Designing a nanobody against a MoaD/ThiS family protein

This site posed a mixed chemical problem: phenylalanine rings, which suit nonpolar partners, lay among charged side chains, which are costly to bury without a counter-charge or hydrogen bond. The target was a MoaD/ThiS family protein from Chloroflexota, and the binder was a nanobody. Every structure and outcome here was predicted computationally, and no binding was measured.

Target sequence: MRVTLFANFREHAGVKSFDLDLPACTTVQQAVEAIIQRYPALRRHWLNEAGEIHAHVHIFVNGEEYLTLPEAERTLLQPQDSLDFFPPVAGGQL

Starting nanobody: QVQLQESGGGLVQAGGSLRLSCAASGSFFRIDSFDWDRQAPGKQRELVATISSYGIAYYADSVKGRFTISRDNAKNTVYLQMNSLKPEDTAVYYCNALIRISSTVSRDYWGQGTQVTVSS

In silico complex, binder last:
């Protein structure tokens, strides 16, 4: 799957985009954790101490914010999916 | 090869408007994102706005509410509509695109920059 980081997340990770090759039945939460294993500097920006995704981190699955999806952080990802990460002041298309 | 061509800069009075354009040309799969950055003399480059392939936009606080980023996917072009311009908006504005050039490879491309000068 394709991962794209936006704004200051690019500087924190040192990369703008990359491919993430994860097993079938991978959730949004599991993808976040796998990305942090690869780019540890992202952890303090993306997860609280309990390992929950900060509400102010905006994650888009194929252009749709994951919190609007029925399963939210448990949403299953497909190999062809796009996963985009925006920091808290993302304007979004209205 | 992929190239970016910027246009639309110039001199404008404070309170005025300008519209920047940046067109991508060449052989590629898609454009993952467009950015507008700016650099004033003696300052570091800063992000002004970005837009994803799905049209999700992000703005620097200093321009939010005054600037609008948009893209025309059919023309592979990004725009920056700059309204209510201030002298502190004076800078060279750079277009950046993250472009998928193969099934697995994306690369950054930069325009040459276009000068925006806002007089008081």
């Amino acid at each position: 799957m394709r991962v794209t980081l936006f704004a200051n997340f690019r500087e924190h990770a040192g990369v703008k985009s990359f491919d993430l090759d994860l097993p079938a039945c991978t959730t949004v939460q599991q993808a976040v954790e796998a990305i942090i294993q690869r780019y540890p500097a992202l952890r303090r920006h993306w997860l609280n101490e309990a390992g929950e995704i900060h509400a102010h981190v905006h994650i888009f699955v194929n252009g749709e914010e994951y919190l609007t999806l029925p399963e939210a952080e448990r949403t299953l990802l497909q190999p062809q999916d796009s996963l985009d990460f925006f920091p808290p002041v993302a304007g979004g298309q209205l | 090869q992929v190239q970016l061509q910027e246009s639309g800069g110039g001199l404008v009075q404070a309170g005025g408007s300008l519209r920047l354009s940046c067109a991508a040309s060449g052989s590629f799969f898609r454009i993952d994102s467009f950015d507008w950055d700016r650099q004033a003399p003696g300052k570091q480059r800063e992000l002004v706005a970005t837009i994803s392939s799905y049209g999700i936009a992000y703005y620097a606080d200093s321009v939010k509410g005054r600037f609008t980023i948009s893209r025309d996917n059919a023309k592979n072009t990004v725009y920056l509509q700059m309204n209510s311009l201030k002298p502190e908006d004076t800078a060279v504005y750079y277009c950046n695109a993250l472009i998928r050039i193969s099934s697995t490879v994306s690369r950054d491309y930069w325009g040459q920059g276009t000068q925006v000068t806002v007089s008081s």

Numbering runs sequentially along each chain, without an antibody scheme. All mutations were in the nanobody, and each trial was compared with the reference, meaning the best design up to that point.

Trial 1 combined G55K, L98F and S106H. Leu98 had rested against target Lys16, while Gly55 grazed target Gln93 and Ser106 grazed target Arg2 and Ser17. Predicted binding was reduced. No reliable pose emerged, so crowding by the larger side chains was only a guess.

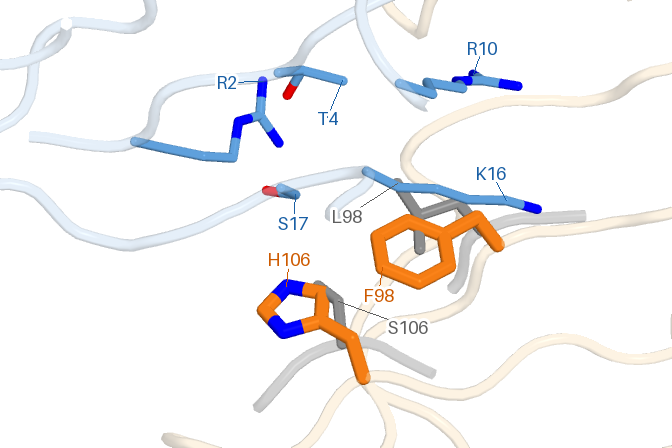
L98F and S106H near target Arg2, Lys16 and Ser17, with old side chains gray, new ones orange and target residues blue. Throughout, dashed lines are the polar contacts of just the one model drawn; the discussion ignores those that don't recur across predictions.

Trial 2 made Y58D and L98N. Tyr58, in CDR2, had covered target Ala7, Phe86 and Pro87, and Leu98, in CDR3, lay on target Lys16. Predicted binding was essentially unchanged, so the starting design remained the reference. In a shifted pose, Asp58 retained only Phe86, while Asn98 kept Lys16 and hydrogen-bonded to target Ser17. Polar gains may have offset lost packing.

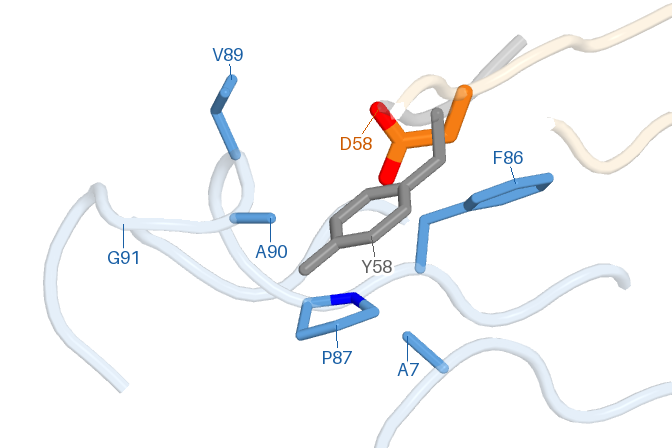
Y58D beside target Ala7, Phe86 and Pro87.

Trial 3 brought together Y54H, Y58D and R100W. Tyr54 had touched target Asn62 and Gly63, and Tyr58 the patch around target Phe86. Arg100 had formed a salt bridge with target Asp19 while lying against target Arg2, a like charge. The calculation strongly disfavored the combination. It gave no dependable complex from which to identify a cause.

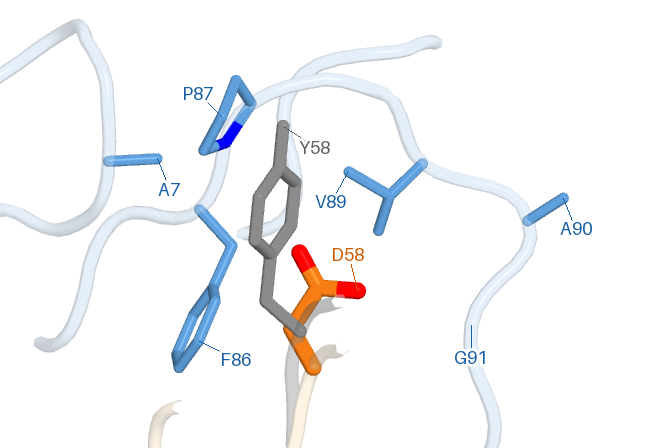
Y58D with target Phe86, Pro87 and Val89.

Trial 4 paired Y58L with R100Y, replacing the tyrosine on target Ala7, Phe86 and Pro87 and the arginine between target Arg2 and Asp19. Predicted binding improved, and this became the reference. Leu58 contacted target Phe86, Pro87, Val89 and Ala90, while Tyr100 lay on Arg2 and hydrogen-bonded to Asp19. A better nonpolar fit and relief of charge repulsion were both plausible contributions.

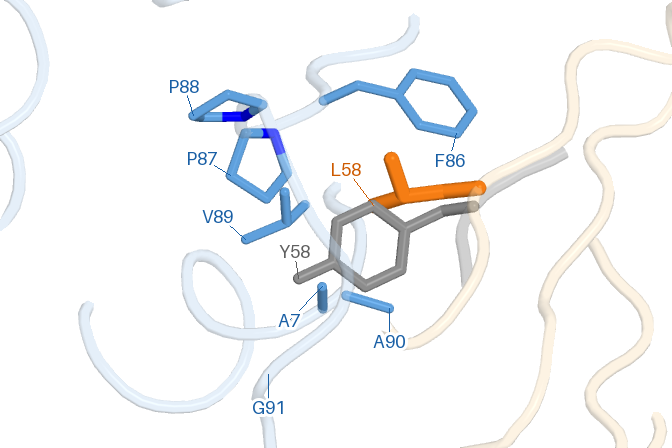
Y58L among target Phe86, Pro87, Val89 and Ala90.

Trial 5 introduced D32Y, S52T and D108N. Asp32 had paired with target Arg2 and hydrogen-bonded to Ser17, Ser52 had sat against target Phe6 and Phe86, and Asp108 had paired with target Lys16. The variant ranked far worse and had no credible pose. Removing acids from a basic surface was a likely cost, though added bulk could also have mattered.

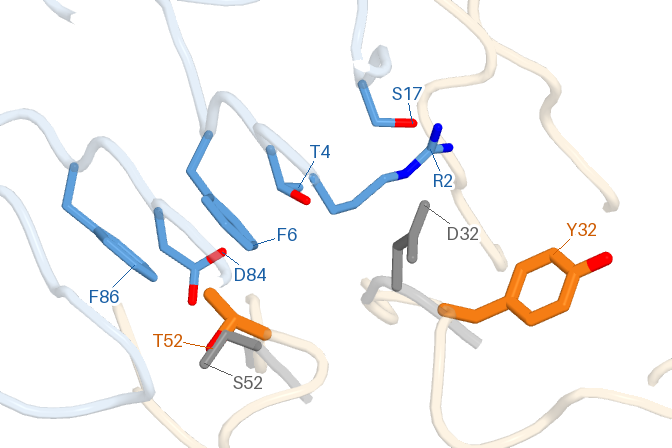
S52T and D32Y laid onto the earlier design's pose, near target Arg2, Phe6 and Phe86.

Trial 6 tested D32L, D35R and Y100R. Asp32 and Asp35 had formed salt bridges with target Arg2 and Arg10, respectively, and Tyr100 had touched target Arg2 and Asp19. The set was computed to be highly unfavorable. No convincing complex formed, perhaps because all these changes made the nanobody more positive opposite target arginines.

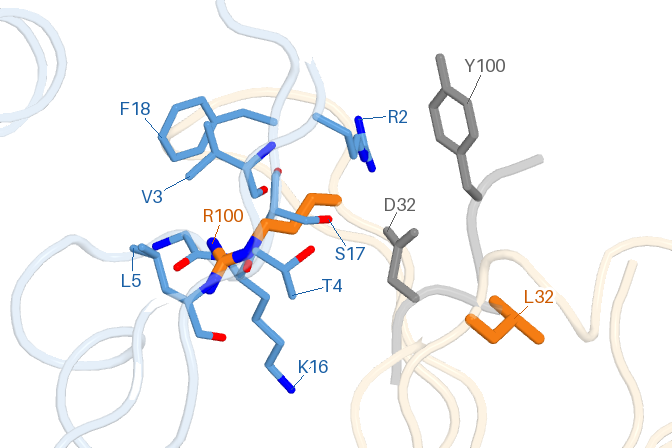
Y100R and D32L laid onto the earlier design's pose, near target Arg2, Thr4 and Ser17.

Trial 7 comprised R30E, L58M and Y100F. Arg30 had lain against target Arg2, Leu58 on the patch around target Phe86, and Tyr100 on target Arg2 and Asp19. Together they were predicted to impair binding. Glu30 gained a salt bridge with Arg2 and Met58 added target Ala7, but Phe100 lost the Asp19 hydrogen bond, and the nanobody's Ser106 lost one to Arg2. The contacts did not clearly explain the net loss.

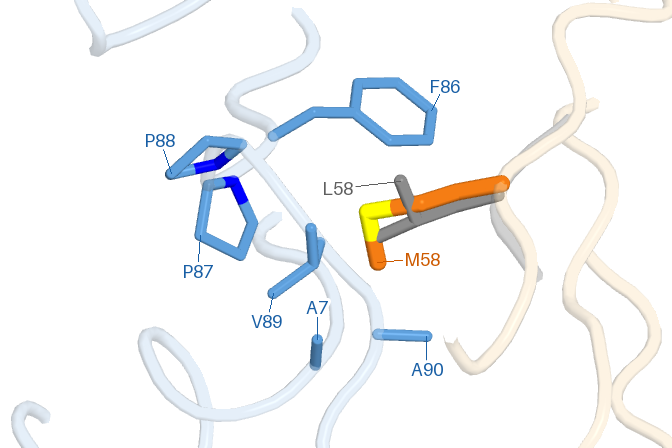
L58M beside target Ala7, Phe86 and Val89.

Trial 8 made R30S, Y54H and L98D, where the old residues had touched target Arg2, the Asn62/Gly63 loop and Lys16, respectively. The calculation favored this variant, which became the reference. Ser30 had no persistent contact, His54 added a hydrogen bond to target Ser82, and Asp98 stayed on Lys16 while hydrogen-bonding to target Ser17. Lower positive charge probably suited this surface, although no mutation could be credited alone.

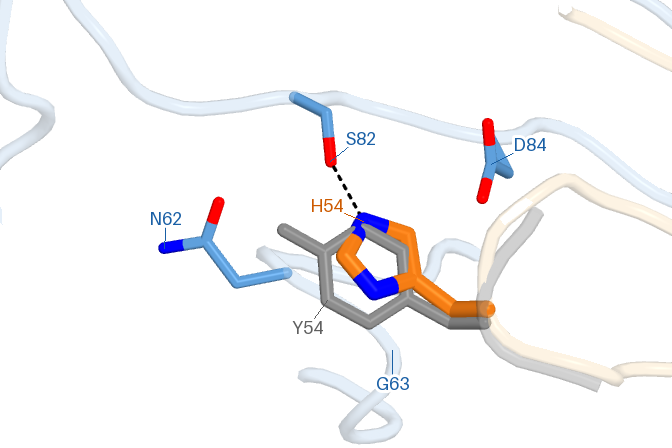
Y54H near target Asn62, Gly63 and Ser82.

Trial 9 combined N96P and S103Q in CDR3. Asn96 had hydrogen-bonded to target Lys16, and Ser103 had only brushed target Asp19. Predicted binding was sharply reduced, with no trustworthy pose. Proline could not supply that hydrogen bond and may also have distorted the base of the loop.

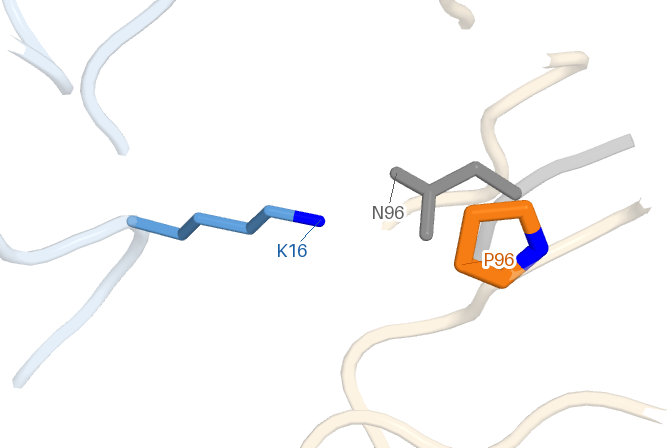
N96P beside target Lys16.

Trial 10 tried L58Y, Y100R and S106D. Leu58 had covered target Phe86, Pro87 and Val89, Tyr100 had touched target Arg2 and Asp19, and Ser106 had hydrogen-bonded to target Arg2 and Ser17. This ranked much worse. Asp106 paired with Arg2 and Arg100 with Asp19, but Arg100 again sat near Arg2, and Tyr58 traded Val89 for target Ala7. Undoing trial 4 probably outweighed the new salt bridges.

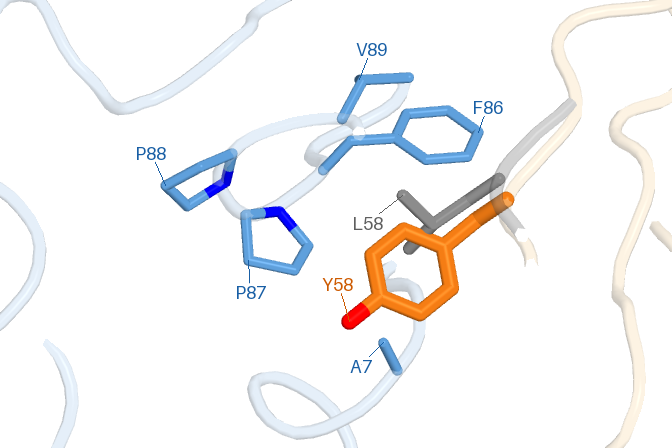
L58Y with target Ala7, Phe86 and Pro87.

Trial 11 introduced I56V, L58A and T104V. Ile56 had leaned on target Phe60 and Phe86, Leu58 on target Phe86, Pro87 and Val89, and Thr104 had skimmed target Asp19. The changes were computed to be unfavorable. Val56 kept both rings and Val104 made backbone hydrogen bonds with target Arg2 and Asp19, but Ala58 lost Pro87 and Val89. Thinner nonpolar coverage was a likely reason.

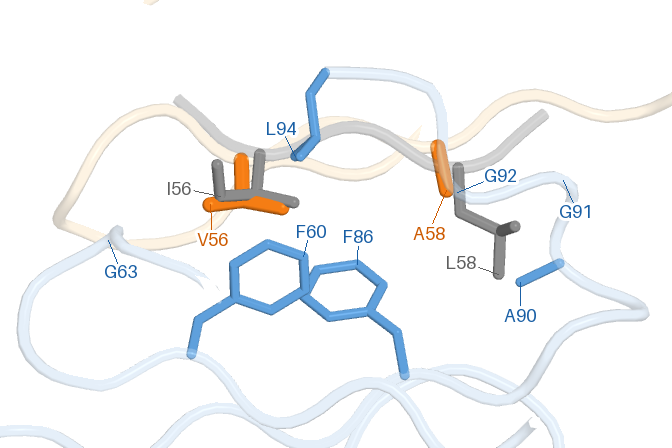
L58A and I56V near target Phe60 and Phe86.

Trial 12 tested D32G, L58A and D98T. Asp32 had engaged target Arg2 and Ser17, Leu58 the patch around target Phe86, and Asp98 target Lys16 and Ser17. The calculation heavily disfavored the variant and found no reliable pose. Charge complementarity and nonpolar packing may both have suffered.

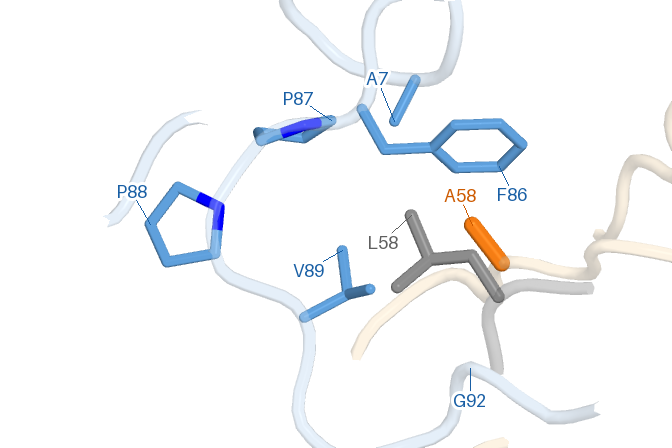
L58A near target Phe86, Pro87 and Val89.

Trial 13 made L58V, Y59R and D108E. Leu58 had spanned target Phe86, Pro87 and Val89, Tyr59 had no lasting contact, and Asp108 had paired with target Lys16. Predicted binding was greatly reduced. Glu108 preserved the salt bridge and Arg59 reached target Gln93, but Val58 touched only Phe86. Shorter reach and added positive charge were both possible causes.

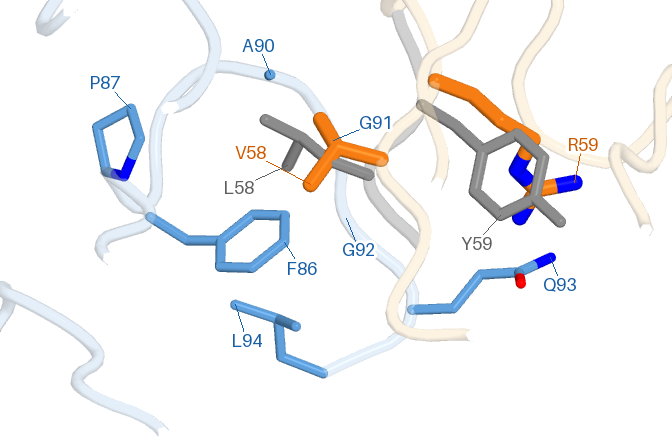
L58V and Y59R near target Phe86 and Gln93.

Trial 14 combined S33G, T50W and Y59K. Ser33 and Thr50 had both sat on target Phe6, with Ser33 also hydrogen-bonding to target Arg10, while Tyr59 lacked a regular partner. The set was predicted to impair binding severely. No dependable pose emerged. Tryptophan may have been too large beside Phe6, and glycine removed a hydroxyl.

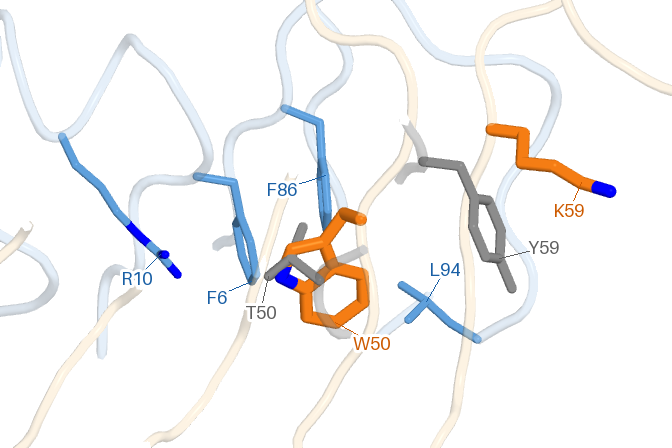
T50W and Y59K with target Phe6, Arg10 and Leu94.

Trial 15 brought in I31V, Y100W and S102T. Only Tyr100 had made consistent contacts, with target Arg2 and Asp19. The variant ranked better and became the reference. Trp100 spread across target Arg2, Ser17 and Phe18, while Val31 and Thr102 still had no stable partner. The nanobody's Phe29 and Ser30 now engaged Arg2, and its Asp32 lost that salt bridge. The broader ring was the likeliest contributor, though it was not tested alone. Both Trp100 and His54 had appeared in trial 3, so their value may have depended on the surrounding sequence.

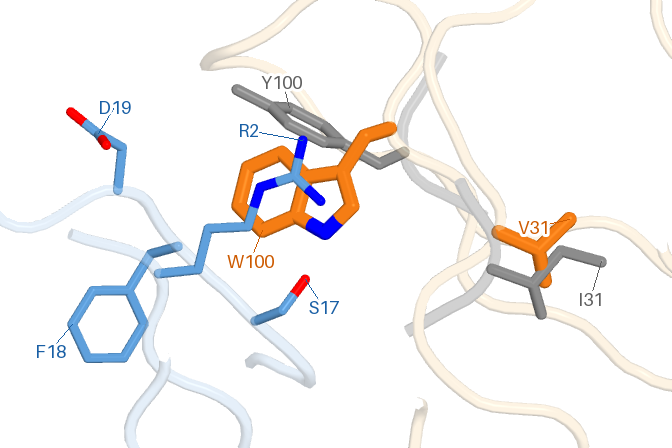
Y100W and I31V near target Arg2, Ser17 and Phe18.

Trial 16 tried F29H, L58H and D98A. Phe29 had rested on target Arg2, Leu58 on target Phe86, Pro87 and Leu94, and Asp98 on target Lys16 and Ser17. Predicted binding was reduced by a large margin. His29 hydrogen-bonded to Arg2, but His58 kept only Phe86, Ala98 lost the Ser17 hydrogen bond, and the nanobody's Asp108 lost its Lys16 salt bridge. Both ends of the interface probably suffered.

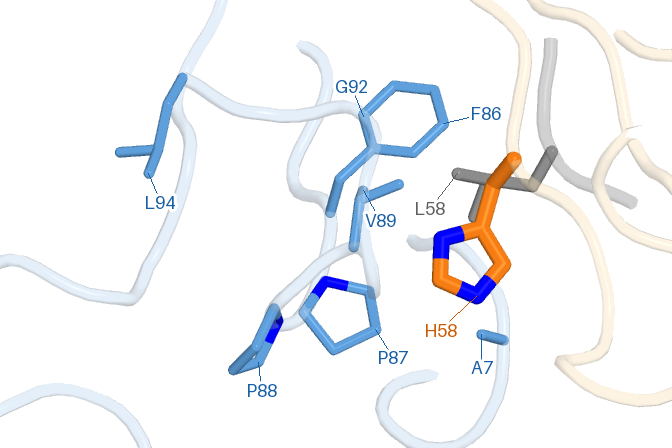
L58H beside target Phe86, Pro87 and Leu94.

The best design overall came from trial 15 and carried R30S, I31V, Y54H, Y58L, L98D, R100W and S102T. It ranked far better than the start, with a confidently predicted interface.

Final nanobody: QVQLQESGGGLVQAGGSLRLSCAASGSFFSVDSFDWDRQAPGKQRELVATISSHGIALYADSVKGRFTISRDNAKNTVYLQMNSLKPEDTAVYYCNADIWITSTVSRDYWGQGTQVTVSS

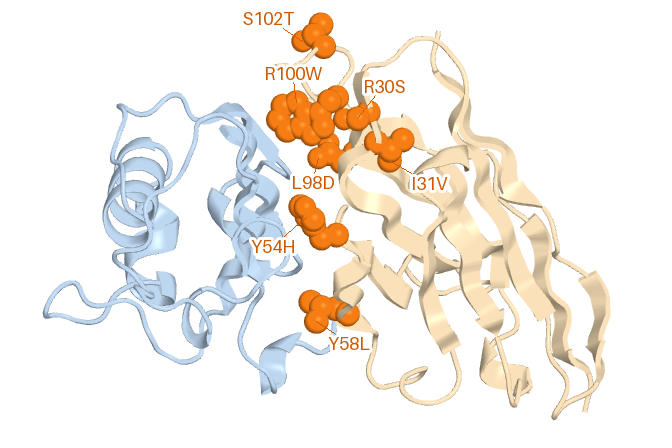
The whole final complex, with the target pale blue, the nanobody pale orange and side chains that differ from the start as orange spheres.

For this target, the predictions favored aliphatic side chains, Ile56 and Leu58, over the target's Phe60, Phe86 and Pro87, with small residues at nanobody positions 33, 50 and 52 around target Phe6. They favored acidic and polar partners for target Arg10, Lys16 and Ser17, supplied by Asp35, Asn96, Asp98 and Asp108, and a large neutral aromatic at position 100 against target Arg2. The calculations disfavored variants that added positive charge, removed Asp32 or replaced Leu58, and an extra salt bridge did not guarantee a gain. Because mutations always came in groups, these preferences remained inferences about individual positions.